The target is a bacterial cupin type-2 domain-containing protein.

Target sequence: MDVTNYFPGDEMNLIDLGDGIKRKVTAYSDNLMCVEVHFEEGAVGALHSHPHEQITYILSGRFEFNIGGTKKILSAGDSTYKQPNIEHGAVCLEPGVLLDIFTPSRADFL

Starting binder sequence: GEEEEVVKEILEFLSEDPEEAKIFKEIAKKYPKAFKYLARRLKRAKKKNKNGKDTRKIKRKLYNVLEEAEENGEDPADILRKMFAVLRQ

A model of the two together, with the target as the first chain:
Amino acid sequence: MDVTNYFPGDEMNLIDLGDGIKRKVTAYSDNLMCVEVHFEEGAVGALHSHPHEQITYILSGRFEFNIGGTKKILSAGDSTYKQPNIEHGAVCLEPGVLLDIFTPSRADFL
Amino acid sequence: GEEEEVVKEILEFLSEDPEEAKIFKEIAKKYPKAFKYLARRLKRAKKKNKNGKDTRKIKRKLYNVLEEAEENGEDPADILRKMFAVLRQ
């Protein structure tokens, strides 16, 4: 199988998820995915879980995360780690962009 | 004002519990933009009420979130995250 190494950002689709949230898959393989998630102020990342491990790096904005019942306010330059199946969610306090990294890839985003 | 009217519409959908009014007023005060998104999402759920059965299950789940939040004194942000979890279904 051929491997894709380059994902020009203007060729990747920004998908409107509603309620102030948009998502763009920026790069991926079977085992690794990078996703931009764009939040308007007040937009809510619903509480949910999934088997994928996830790192979030905050590119911009300010967010209150709940990860496994523990809450923290984070802003640009901060990161989170989420274990498989840990419940997590967020509230956007100042508009911004999260960079979500998943392993394995979220096939449901494709 | 407009906030009180939106709370009234939400309570009408969720069967008019006065304790639920307090929760929504706290959310609106602390997270006004998130409250707008919540209200918009609840209005969409109300419009789908023509099918009856689907909205009854959603209403029951929302009730459970609000009852638990009142009982435990939960933070408005946690209530928001839980309510959106129900509404994304």
């Amino acid at each position: 199988m051929d491997v894709t190494n380059y994902f020009p950002g203007d060729e990747m689709n920004l998908i409107d998820l509603g309620d102030g949230i948009k998502r763009k898959v920026t790069a991926y393989s079977d085992n690794l995915m990078c996703v931009e998630v764009h939040f308007e102020e007040g937009a809510v990342g619903a509480l949910h879980s999934h088997p994928h491990e996830q790192i979030t790096y905050i590119l911009s904005g300010r967010f209150e995360f709940n990860i496994g019942g523990t809450k923290k306010i984070l802003s640009a330059g901060d990161s989170t780690y989420k274990q498989p199946n840990i419940e997590h969610g967020a509230v956007c306090l100042e508009p911004g962009v999260l960079l979500d990294i998943f392993t394995p890839s979220r096939a449901d985003f494709l | 004002g407009e906030e009180e009217e939106v709370v009234k519409e939400i309570l009408e959908f969720l069967s008019e519990d006065p304790e639920e009014a307090k929760i929504f007023k706290e959310i609106a005060k602390k997270y006004p933009k998130a409250f707008k998104y919540l209200a918009r999402r609840l209005k969409r759920a109300k419009k789908k009420n023509k099918n009856g059965k689907d909205t009854r299950k959603i209403k029951r789940k929302l009730y459970n979130v609000l009852e638990e939040a009142e009982e435990n004194g939960e933070d408005p942000a946690d209530i928001l995250r839980k309510m959106f979890a129900v509404l994304r279904q």

All structures and binding outcomes here come from prediction, and none has been measured.

The first variant is L80I/A85W/R88K. These positions lie in the binder's helix 5, where L80 packs against target V44, A85 against target L47, and R88 against target A46 and H48. In this variant, the binder's predicted hold on the target is much weaker. No reliable pose emerges. Tryptophan may be too bulky for the space alanine occupies, but the three mutations cannot be judged separately.

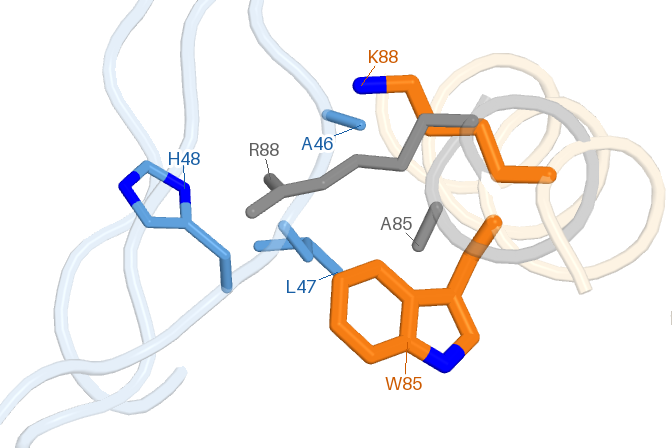
A85W and R88K beside target A46, L47 and H48, with old side chains gray, new ones orange and target residues blue. Here and below, any dashes link polar atoms that lie close in one sampled model; the discussion ignores those that don't recur across predictions.

Y37R/R81H/F84L replaces three well-connected residues. Y37, in helix 3, lies against target D19, G20, G42 and A43, and F84 against target D19, V44 and A46. R81 forms a salt bridge with target E64, hydrogen bonds to the backbones of E64 and L47, and packs against N66, G89 and A90. For this variant, predicted affinity relative to the starting design falls sharply, and the binder cannot be placed with confidence. One possible reason is that histidine's short, rigid side chain cannot follow arginine's path across the target.

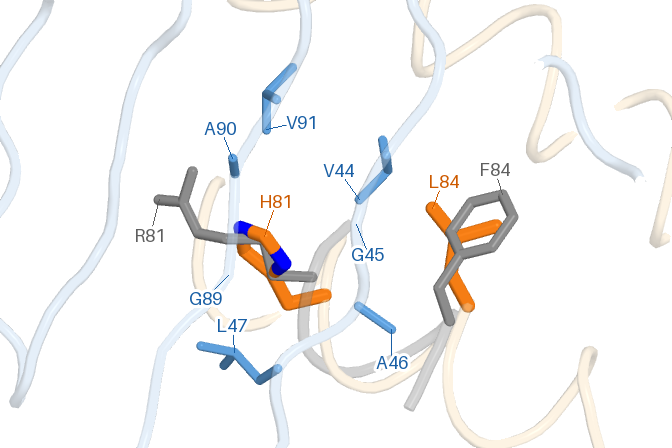
R81H and F84L near target V44, G45, A46, L47, G89, A90 and V91.

F35L/F84A shrinks two phenylalanines: F35, which has no steady target contact, and F84, which rests on target D19, V44 and A46. Introduced into the binder, the pair gives a predicted affinity that is badly compromised, with no dependable pose. F35 may support the binder's own fold, so the loss need not come from removing the ring at 84.

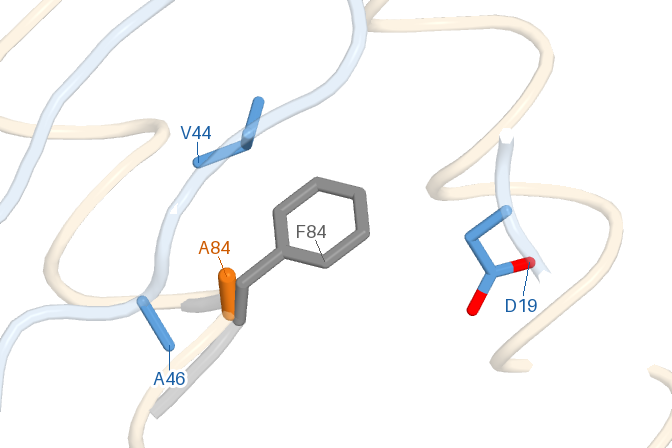
F84A beside target D19, V44 and A46.

In K8R/D75S/A77S, K8 is off the interface and A77 only grazes target E64 and V91. The binder's loop residue D75 pairs with target K71 but also sits near the like charge of target E64. If the binder undergoes these mutations, its complex is expected to form far less readily. The model settles on no clear arrangement. Serine at 75 gives up an attraction along with a repulsion, and the balance may be unfavorable.

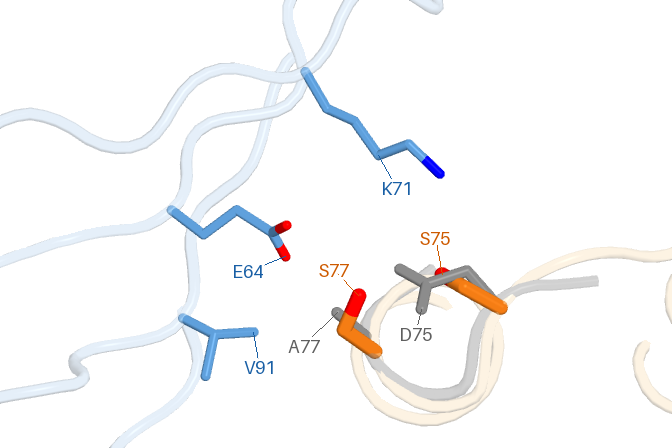
D75S and A77S, overlaid on the starting pose, near target E64, K71 and V91.

K33A/A77R/F84V alters K33, which forms a salt bridge with target E41, along with the lightly touching A77 and the ring of F84 over target V44 and A46. The modelled hold on the target is much weaker, and the binder's position is uncertain. A lost charge pair, crowding at 77 or valine's poor fit to a helix could each contribute.

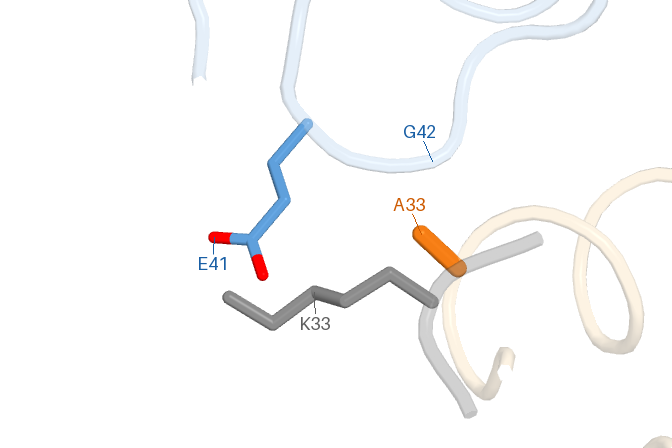
K33A, overlaid on the starting pose, beside target E41 and G42.

K33R/D78Y changes the same partner of target E41, plus D78, which hydrogen bonds to target N66 and forms a salt bridge with target K71. Predicted affinity falls steeply, without a trustworthy pose. Arginine keeps the charge at 33, so the likelier cause is the swap of a small acid for a large neutral ring at 78.

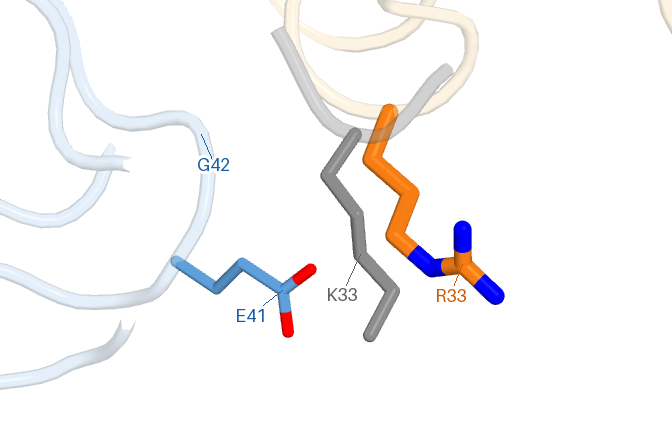
K33R, overlaid on the starting pose, beside target E41 and G42.

Y31N/R81Q replaces Y31, a loop residue resting on target L93, and R81, which reaches target E64, N66, G89 and A90. Together they give a computed affinity that is severely compromised. No convincing complex is modelled. Both new side chains are smaller polar amides, which probably cover the target's nonpolar surface less well.

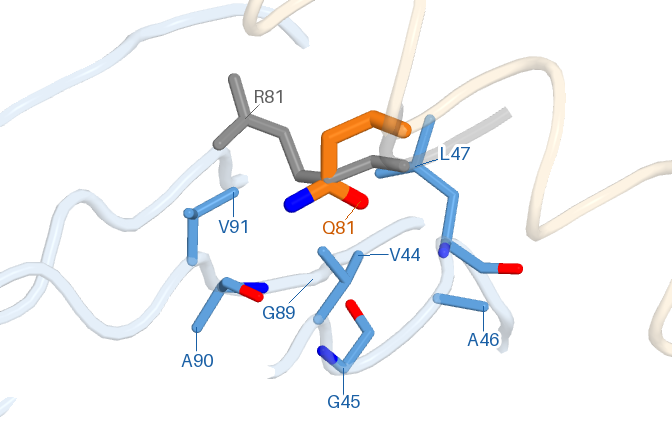
R81Q near target V44, G45, A46, L47, G89, A90 and V91.

Y37S/F84L removes the ring lying over target G42 and A43 and the ring over target V44 and A46. With these mutations, the complex is predicted to form far less readily, and its geometry is unresolved. Glycine and alanine leave the target's backbone exposed, and serine may be too short to reach across and cover it.

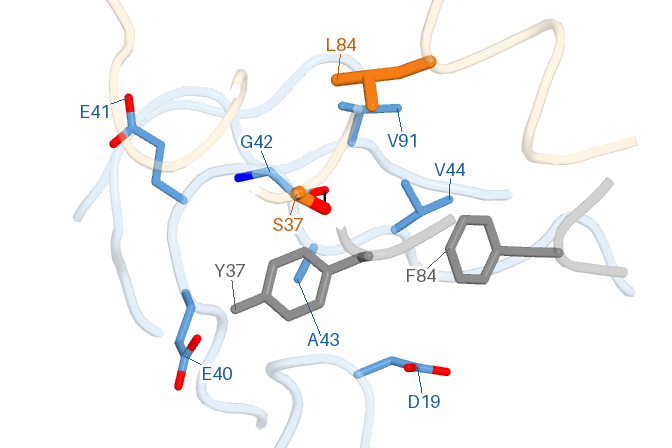
Y37S and F84L near target D19, E40, E41, G42, A43, V44 and V91.

R41K/N72K/R88S changes R41, which forms a salt bridge with target D19, N72, which has no lasting target contact, and R88, which lies against target A46 and H48. In this variant, the predicted hold is much weaker, with no reliable pose. Lysine keeps the charge at 41 but not arginine's forked hydrogen-bonding group, which may matter, though the mutation is not tested alone.

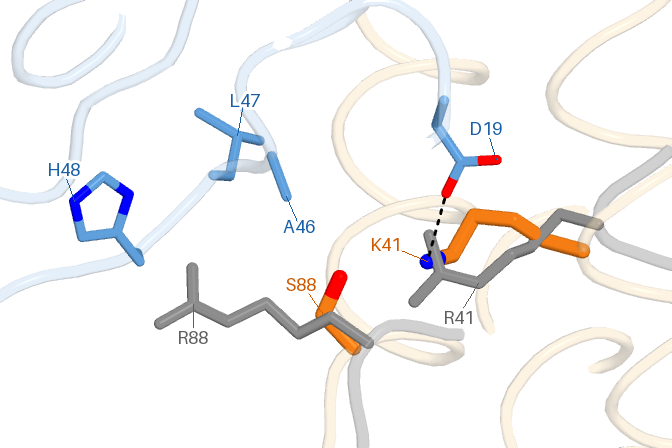
R88S and R41K near target D19, A46, L47 and H48.

A34S/D78A/R88V affects A34, which sits against target G42, D78, the partner of target N66 and K71, and R88, beside target A46 and H48. Expected affinity falls sharply, and the model cannot dock the binder convincingly. Alanine at 78 can make neither of aspartate's polar interactions, a plausible part of the loss.

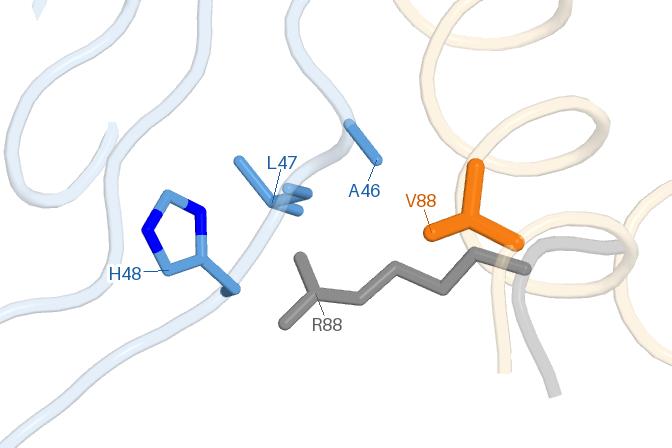
R88V, overlaid on the starting pose, beside target A46, L47 and H48.

R41P/R88N replaces the arginine paired with target D19 and the one against target A46 and H48. Introduced into the binder, these give a predicted affinity that is badly compromised. No pose is dependable. Proline is the natural suspect, since it removes the charge and lacks the backbone NH that helix 3 needs for its hydrogen bonding.

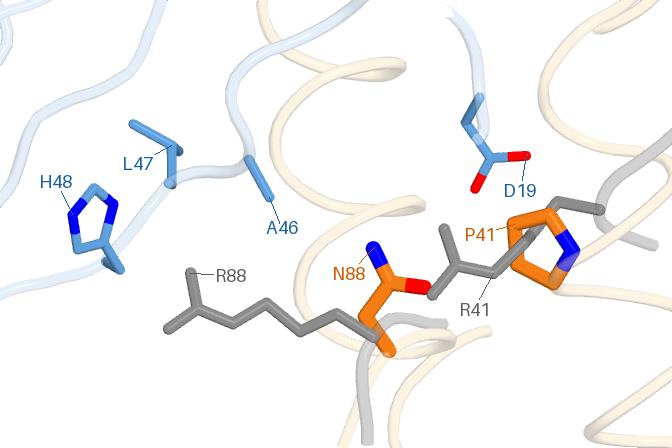
R88N and R41P near target D19, A46, L47 and H48.

R41Q/R81A/R88E replaces three arginines, which contact target D19, E64 and H48 respectively, among other residues. If the binder undergoes all three mutations, the complex is expected to form far less readily, and its arrangement is unclear. The binder loses considerable positive charge opposite an acidic surface, and alanine probably leaves a gap where R81 packs.

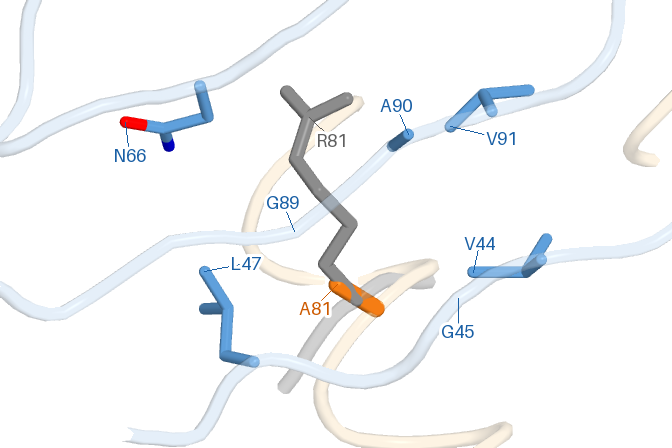
R81A near target V44, G45, L47, N66, G89, A90 and V91.

E19G/Y37R/R81M changes the binder's E19, which is off the interface, Y37, which covers target D19, G20, G42 and A43, and R81, which pairs with target E64 and packs against N66, G89 and A90. In this variant, the predicted hold on the target is stronger, and it replaces the starting design as the best design so far.

G19 makes no steady contact either. R37 still covers target G42 and A43, and adds a salt bridge to E40 and a hydrogen bond to the backbone of E41. M81 gives up the bonds to target E64, but keeps the backbone hydrogen bond to L47 and packs against L47, N66, G89, A90 and V91. Binder R41 now also packs against target D19, while A85 loses touch with target L47. The site around 81 is largely nonpolar and seems to suit a long, flexible, greasy side chain. Y37R also appears in the much weaker Y37R/R81H/F84L, so its value likely depends on the accompanying residues.

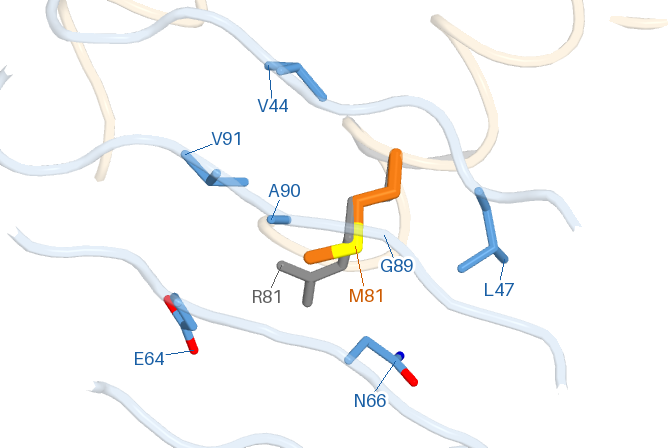
R81M among target V44, L47, E64, N66, G89, A90 and V91.

On this new background, R37A/D78Q replaces the arginine spanning target E40 to A43 and the aspartate bonded to target N66 and K71. For this variant, predicted affinity relative to the best design so far falls sharply. A37 has no steady target contact and Q78 only brushes N66. Binder Y31 also loses its packing on target V91, and F84 its packing on target D19. The likely reason is that two separate polar anchors disappear at once, loosening their neighbors too.

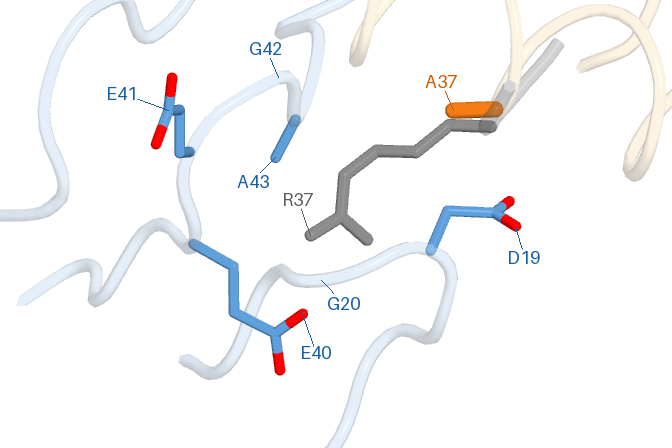
R37A near target D19, G20, E40, E41, G42 and A43.

F84A/R88N shortens F84, which lies against target D19, V44 and A46, and R88, which by now only grazes target A46. Introduced into the binder, the pair gives a predicted affinity that is improved. Both mutations are carried forward with E19G/Y37R/R81M.

A84 keeps the packing on target V44 and A46 but not D19, and N88 stays at the fringe. Binder R37 gains packing against target E40, and L80 against target V91. Smaller side chains may let the helices settle closer. Each mutation appears earlier in a much weaker variant, so either the other mutations there were responsible or these two need the new background.

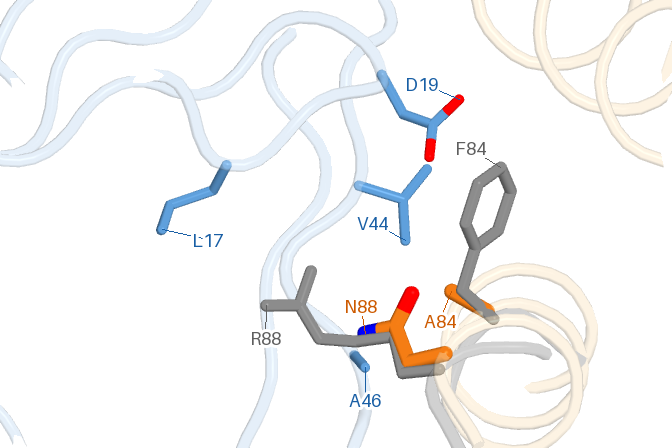
F84A and R88N near target L17, D19, V44 and A46.

R37N/R41K changes two helix 3 arginines: R37, bonded to target E40 and E41 and packed on G42 and A43, and R41, paired with target D19. With these mutations, the complex is predicted to form far less readily than with the best design so far. K41 keeps both the salt bridge and the packing with D19, whereas N37 manages only a hydrogen bond to the backbone of target G42. This points to position 37, where asparagine lacks arginine's reach and charge.

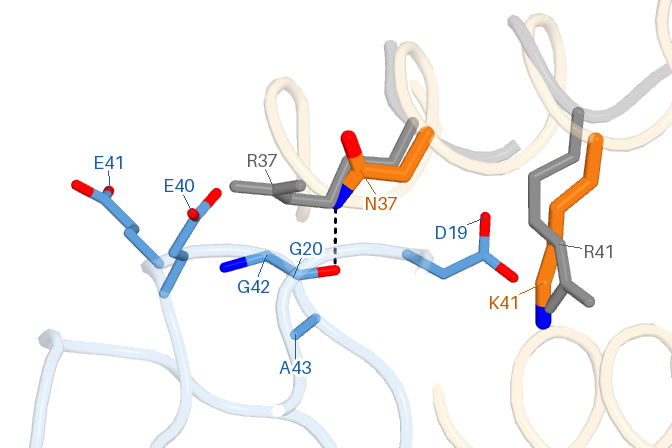
R37N and R41K near target D19, G20, E40, E41, G42 and A43.

K59R/I79V makes conservative swaps in helices 4 and 5, at residues with no steady target contact. The binder's predicted hold on the target is essentially unchanged, and the mutations are not kept. Neither new side chain engages the target, and both resemble the old ones, so the interface probably feels little difference.

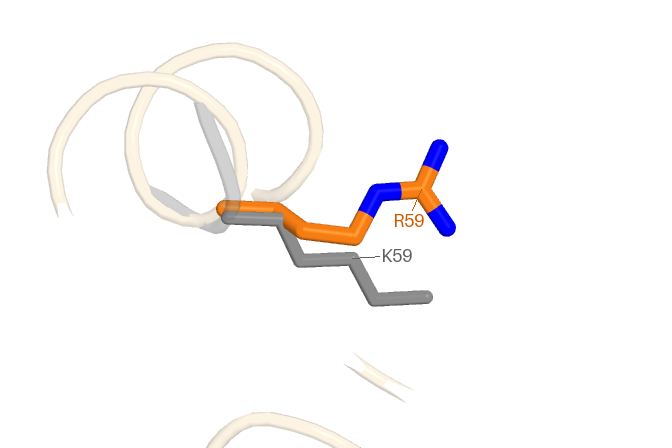
K59R, with no target residue close enough to be drawn.

F24L/K25R/Y63R changes residues in helices 2 and 4 that likewise make no lasting contact with the target. Predicted affinity stays about level, and the best design so far is retained. The replacements also stay off the interface, and the modelled binder appears to tolerate losing both aromatic rings.

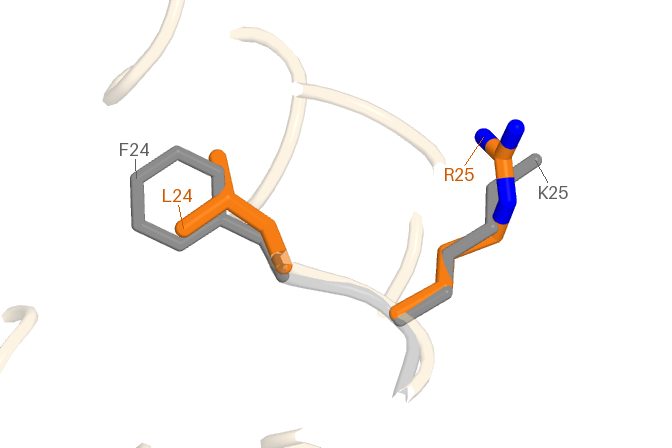
F24L and K25R, with no target residue close enough to be drawn.

K33R/D78N/N88D alters K33, packed against target E41, D78, bonded to target N66 and K71, and N88, which skims target A46. Introduced into the binder, these give a predicted affinity that is compromised, and they are not kept. R33 and D88 make much the same contacts as before. N78 keeps the hydrogen bond to N66 but loses the salt bridge and packing with K71, and binder R37 loses its packing on target E40. Asparagine has nearly aspartate's shape, so the missing charge at 78 is the likeliest cause.

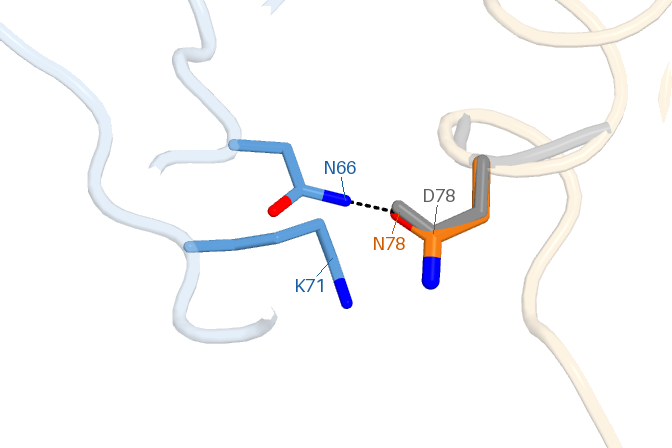
D78N beside target N66 and K71.

The best design overall carries E19G/Y37R/R81M/F84A/R88N. It is predicted to bind far better than the starting design, with a confidently modelled interface.

Final binder sequence: GEEEEVVKEILEFLSEDPGEAKIFKEIAKKYPKAFKRLARRLKRAKKKNKNGKDTRKIKRKLYNVLEEAEENGEDPADILMKMAAVLNQ

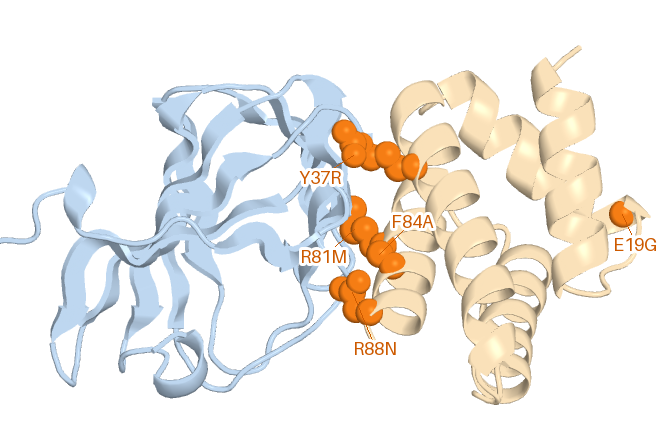
The whole final complex, with the target pale blue, the binder pale orange and the side chains that differ from the start as orange spheres.

For this target, the predictions favor a nonpolar center on helix 5 with matched charges around it. Methionine at binder position 81 fits against target V44, L47, N66, G89, A90 and V91, with a backbone hydrogen bond to L47. Around it, binder L80 covers target V44 and V91, K82 lies along target L47, and alanine suffices at 84 against target V44 and A46. Binder Y31 packs on target V91 and L93 and hydrogen bonds to E64.

On helix 3, the predictions favor arginine at 37, long enough to cross target G42 and A43 and pair with E40, and arginines at 41 and 44 facing target D19. Binder K33 and A34 rest on target E41 and G42. Position 78 appears to need aspartate to engage both N66 and K71 of the target.

The predictions disfavor variants with short side chains at 37, neutral ones at 78, small or polar uncharged ones at 81, or proline in helix 3. Every variant combines mutations, so these preferences for individual positions remain inferences.